Q: What are the two sequences?

A: The target is a gamma-glutamylcyclotransferase from Opitutaceae: MPEPTGHMLHFAYGEDLPHAEFERVCPGAQWFGPAGLEGYQLVFNAAGRANVKAVEGATVWGALWMVPASSLPMLDAAMAEGYERCTRRIVSPAGPRIEAMLYLSTASTEAAPAAGLLDVLLGAAKENRLPAAYVNELKALGMTVKSRKDSR

The starting design is a 72-residue minibinder: MEERREELKAKAWAELEEFLASFPDLREELRGQLESDDELTEEERAEYQKVLDEFMDNFFERLARRKKAIRR

In silico complex, binder last:
Amino acid sequence: MPEPTGHMLHFAYGEDLPHAEFERVCPGAQWFGPAGLEGYQLVFNAAGRANVKAVEGATVWGALWMVPASSLPMLDAAMAEGYERCTRRIVSPAGPRIEAMLYLSTASTEAAPAAGLLDVLLGAAKENRLPAAYVNELKALGMTVKSRKDSR
Amino acid sequence: MEERREELKAKAWAELEEFLASFPDLREELRGQLESDDELTEEERAEYQKVLDEFMDNFFERLARRKKAIRR
């Protein structure tokens, strides 16, 4: 029952998708490449914070990081209320599916994304080498959010 | 300010050194995940092992170059 030592793989998909932001939260982390969480869709909780929900045929793209195991308490503490660390298989930058840790919430209330969040994700897409199709999905979601605000 | 910069470089160097030292354990873990993946055929498993090894080699080289640049 020895604790894993050294480093672990972490999948980031939300507010910490920009490299500078994740490096601030987790000093010592090293960006591994883009990764995909198959079978999940990007959603937003009641506060507009990024989350993922199981949806057949959907994929959430994000950043895969090697993080020091010693950083886990800091990452856990940085998570919003109701988010839990879990392990999922993700499509790695090399192609094969591998295990990585991520944070998600099973609490079901969904809302519009917080102001500026989609711009943050879009701004980080190039440095994370996210697929163009996913970037287009984020742009389309941004148009839908703006249309709903305008109809008020 | 100069002493603060040297301290930050030493921390970055040490973090990369520790990271690189743990690299064989990570590589072995990922190889094990592929070996035990019953959804892959033997041919797919062999191909993915090769692709993953090449990716890990390139990643290692990138980090080694970053560490060398800090300590020049």

Q: Where is the site?

A: Two binder helices and their connecting loop face the target's strand residues H7, L9, Q30, W31, F32, M66, R89, S92, P96, I98 and E99, and its loop residues P27, G28, P93 and A94. All structures and binding effects here are computed, not measured.

Q: Binder L30, in helix 1, rests on target I98. What does L30I do?

A: The predicted effect is strongly negative, with no reliable pose. Isoleucine is equally hydrophobic but branches nearer the backbone, so shape probably matters here.

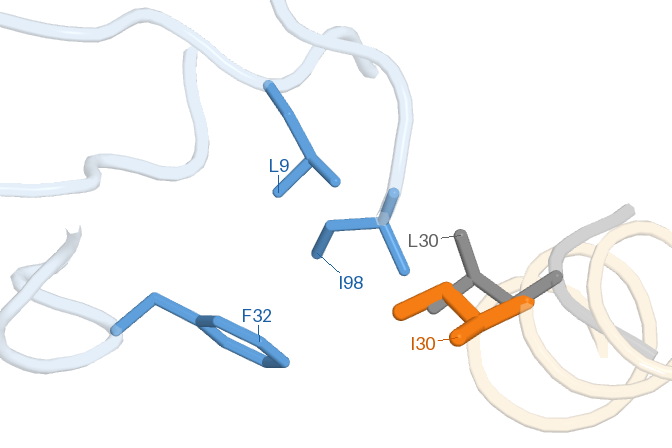
L30I near target L9, F32 and I98, with the old side chain gray, the new one orange and target residues blue. The close-ups each come from a single predicted structure, whose polar contacts are dashed; some don't hold up in repeat predictions, and the text doesn't count them.

Q: In helix 2, F55 covers target F32, P93 and A94, while F59 meets F32 and M66. What about F55N with F59V?

A: The design ranks far lower and has no dependable placement. Losing both rings likely uncovers a hydrophobic patch, though the swaps cannot be judged separately.

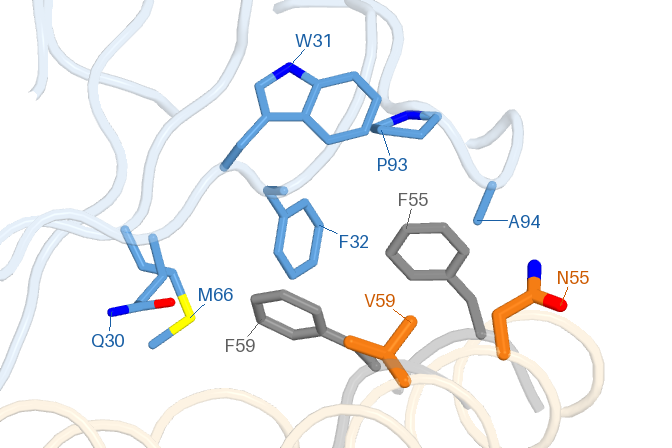
F55N and F59V near target F32, M66, P93 and A94.

Q: The binder's loop residue D37 forms a salt bridge with target R89. How does D37E fare?

A: Predicted affinity is much lower, and the pose is uncertain. The charge is unchanged, so the extra methylene may misplace the carboxylate.

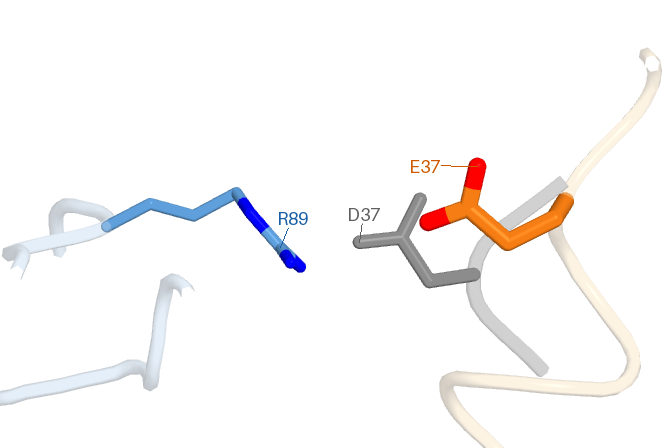
D37E beside target R89.

Q: Q33, in helix 1, lies against target E99 and hydrogen-bonds to its backbone. What follows from Q33S?

A: The modelled interface deteriorates sharply, leaving no trustworthy pose. Serine is probably too short to reach that backbone.

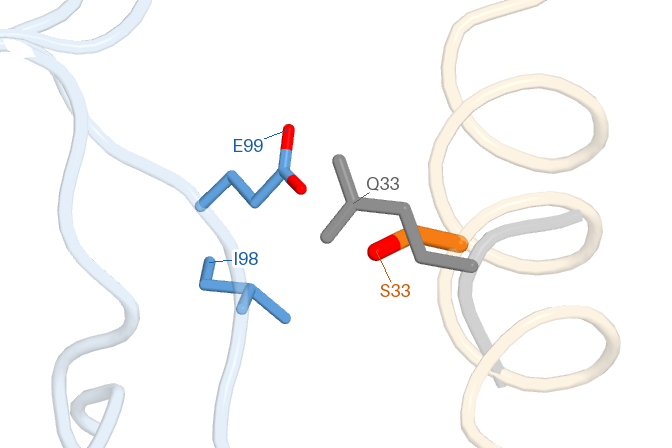
Q33S beside target I98 and E99.

Q: Binder E18 grazes target H7, and binder M56 sits on target F32. What about E18K with M56Q?

A: This design is predicted to bind far worse, without a settled pose. Placing a polar amide against F32 is a plausible cause, but the charge reversal could contribute.

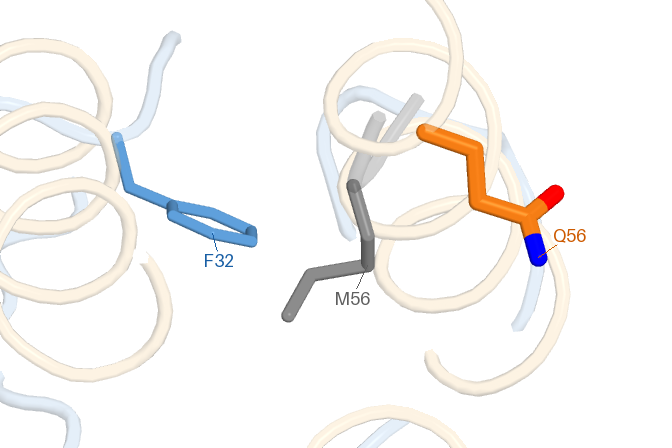
M56Q beside target F32.

Q: Binder E15 skims target G28, S22 hydrogen-bonds to target H7, and V51 contacts target A94. What do E15Y, S22G and V51L do together?

A: The design ranks higher and becomes the parent sequence. Y15 lies across target P27, G28 and P68, while G22 and L51 only brush H7 and A94. A flat ring may suit that proline and glycine surface, although no swap is isolated. The S22 hydrogen bond appears dispensable in this combination.

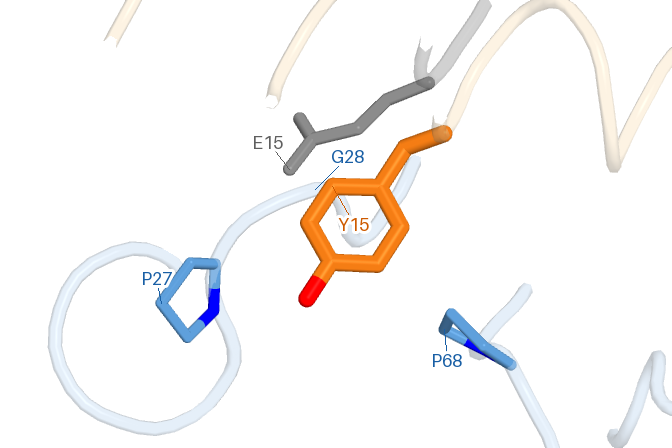
E15Y near target P27, G28 and P68.

Q: F23, in helix 1, has only a glancing contact with target H7. What about F23L?

A: Predicted affinity is higher, and the swap carries forward. L23 meets target M66, and binder L26 and L30 gain contact with target L9. The smaller side chain may let the helix settle more snugly.

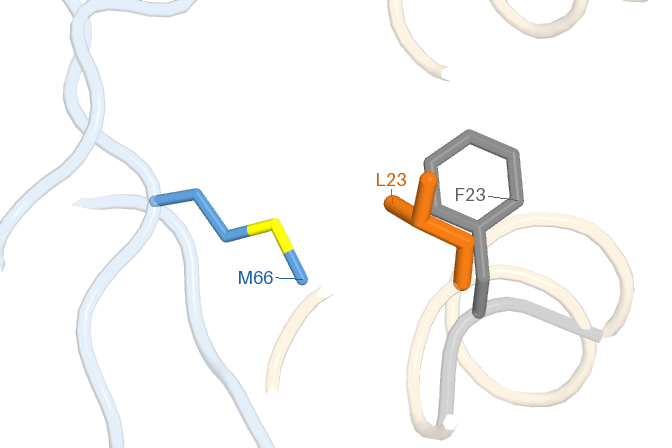
F23L beside target M66.

Q: Y48, in helix 2, rests on target P96. How does Y48H compare?

A: The ranking is about level, so the parent sequence stays. H48 still meets P96, joined by binder L51 and L52, while binder L34 loses P96 and L16 loses target Q30. The smaller ring seems adequate, with gains and losses perhaps cancelling.

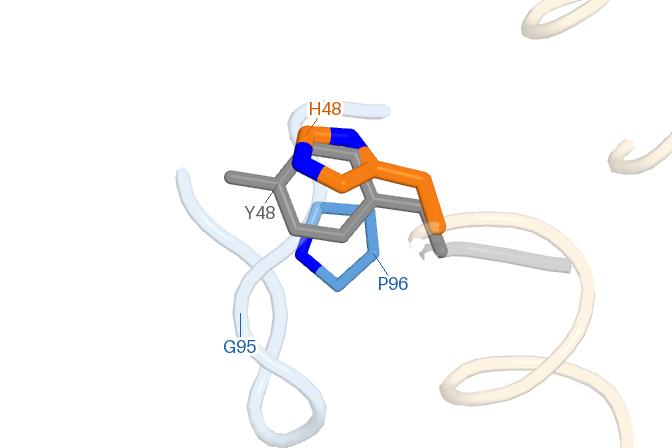
Y48H near target G95 and P96.

Q: Binder F19 now touches target H7, G28, A29, Q30, M66, V67 and P68, and Y48 remains on P96. What about F19Y with Y48W?

A: The predicted effect is strongly negative, and no clear pose emerges. Both side chains grow, so crowding at either position is possible.

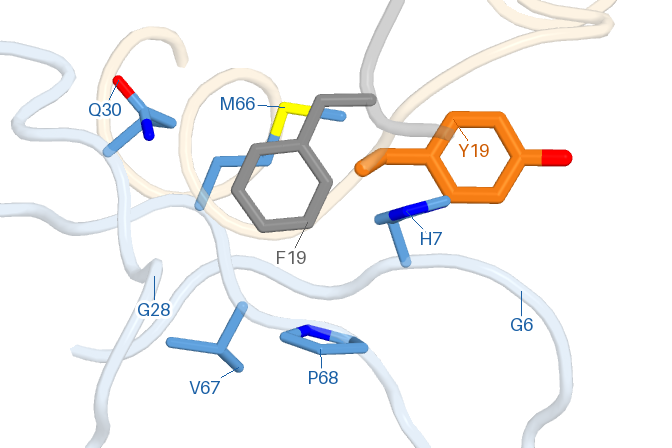
F19Y near target H7, G28, Q30, M66 and P68.

Q: Binder Y15 covers target P27 and G28, and L26 contacts target L9 and M66. What comes of Y15F with L26R?

A: The design ranks much lower and cannot be placed reliably. Putting a charge against two hydrophobic residues looks costlier than removing a hydroxyl, but that is an inference.

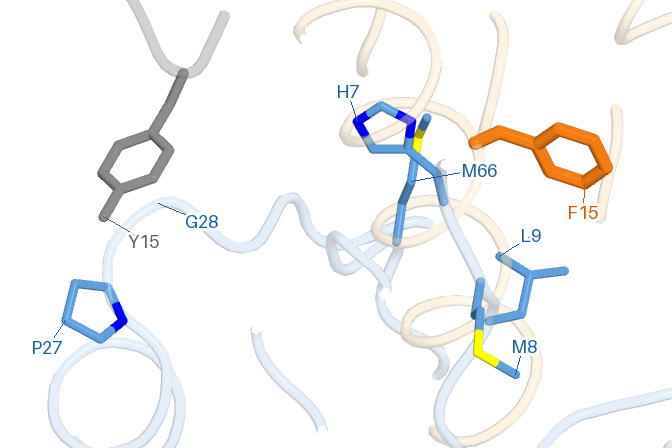
Y15F with target P27, G28 and nearby residues.

Q: Binder E18 lightly touches target H7, and L63, in helix 2, leans on target Q30. What about E18Q with L63F?

A: Predicted affinity falls steeply, and the pose is unresolved. F63 may be too bulky beside Q30. However, both designs that remove E18's charge fare poorly, so it could matter more than its contact suggests.

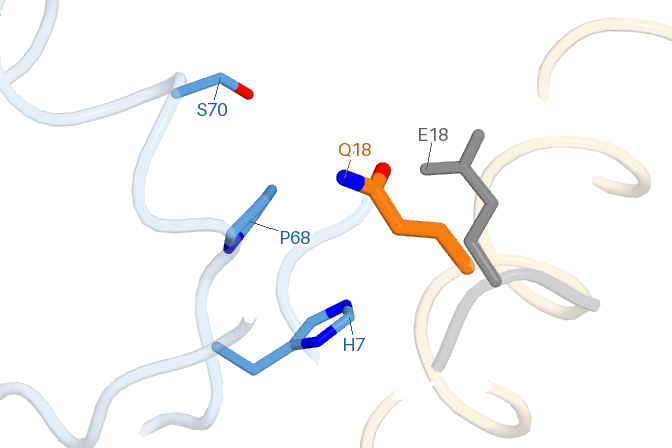
E18Q near target H7, P68 and S70.

Q: Binder L34 and Y48 both meet target P96. What happens with L34F and Y48R?

A: The modelled interface deteriorates badly, with no convincing pose. Added bulk at 34, or a flexible charged chain replacing the ring at 48, might disrupt the fit around the proline.

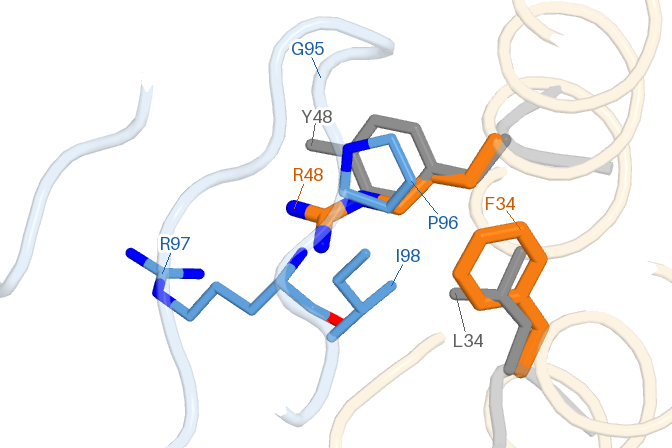
L34F and Y48R near target P96, R97 and I98.

Q: The binder's loop residue E39 just reaches target R89, and Y48 sits on P96. What about E39Q with Y48W?

A: It is predicted to bind far worse, again without a firm pose. Both designs carrying W48 rank far lower, suggesting the indole is too large, though neither tests it alone. Losing negative charge near R89 may also count.

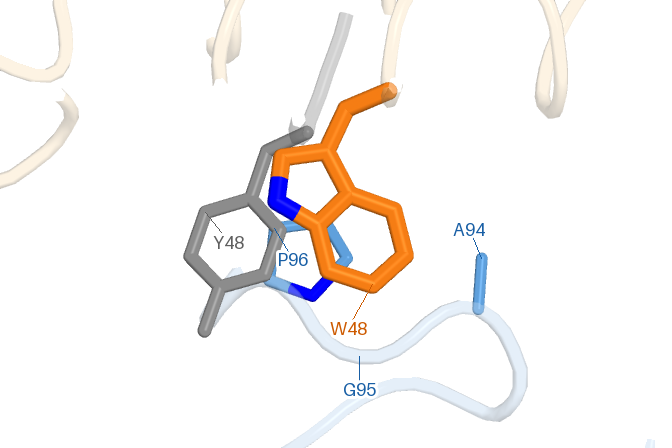
Y48W near target A94, G95 and P96.

Q: Binder F19 spreads across the patch around target H7, Q30 and M66, while L30 contacts target L9 and I98. What do F19A and L30F do?

A: The modelled interface improves, giving a new parent sequence. A19 keeps only M66, while F30 adds target F32 to L9 and I98. Binder L51 and L52 gain P96, L52 also gains I98, and L34 loses P96. Shifting bulk from 19 to 30 may seat the helices better, but the credit is shared. Unlike isoleucine, phenylalanine keeps leucine's unbranched first carbon, which may suit position 30.

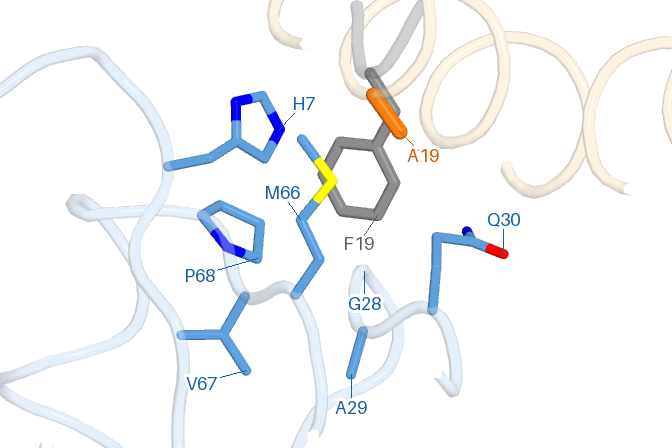
F19A near target H7, G28, Q30, M66 and P68.

Q: Binder Y15 lies on target P27 and G28, and A19 touches M66. What about Y15L with A19Y?

A: The design ranks far lower. L15 meets target G28 and P68. Y19 contacts target H7, G28, Q30, M66 and P68, with hydrogen bonds to H7, G28 and M66. Binder F59 gains Q30 and F60 gains M66, but L23 loses M66, L26 loses L9 and F30 loses F32. Despite its many contacts, Y19 may prop helix 1 away from the hydrophobic surface, though losing the ring at 15 could also hurt.

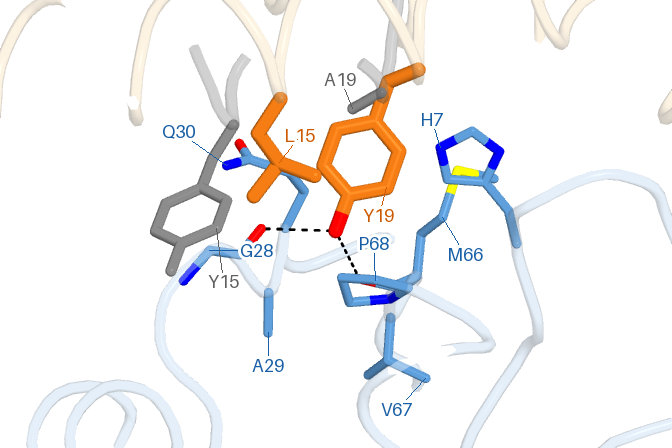
Y15L and A19Y near target H7, G28, Q30, M66 and P68.

Q: R71, in the binder's tail, has no lasting target contact. What does R71F do?

A: Predicted affinity is essentially unchanged, and the parent sequence stays. F71 makes no lasting contact either, which probably explains this. Binder E29 moves away from the like-charged target E99, without evident benefit.

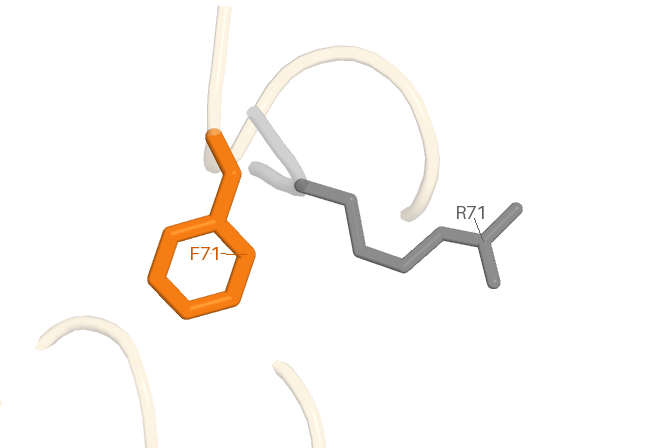
R71F, with no target residue close enough to draw.

Q: Which design ranks best overall?

A: The one carrying E15Y, F19A, S22G, F23L, L30F and V51L. It is predicted to bind far better than the start, with a confidently modelled interface: MEERREELKAKAWAYLEEALAGLPDLREEFRGQLESDDELTEEERAEYQKLLDEFMDNFFERLARRKKAIRR

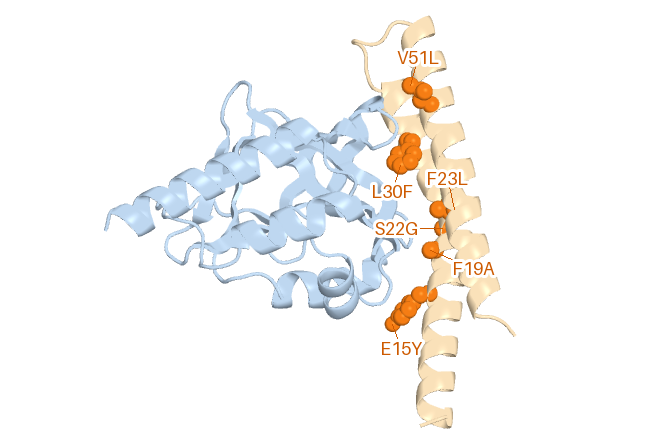
The final complex, with the target pale blue, the binder pale orange and the changed side chains as orange spheres.

Q: What does this target want from a binder?

A: The predictions favor well-fitted hydrophobic cover over target L9, F32, M66 and I98, supplied by binder L23, L26, F30, F55, M56 and F59. They favor small A19 paired with F30, and rings against the target's prolines: Y15 at P27, and tyrosine or histidine at 48 on P96, beside L51 and L52.

Polar contacts seem to need the right length, with binder D37 reaching target R89 and Q33 reaching the E99 backbone. Binder R62 and R66, never varied, add hydrogen bonds to the target's W31 and F32 backbone and to Q30, respectively.

The predictions argue against I30, E37 and S33, each tried alone. Less certainly, since these swaps come in pairs, they disfavor tyrosine at 19, tryptophan or arginine at 48, phenylalanine at 34 or 63, and polar or charged side chains on the hydrophobic patch.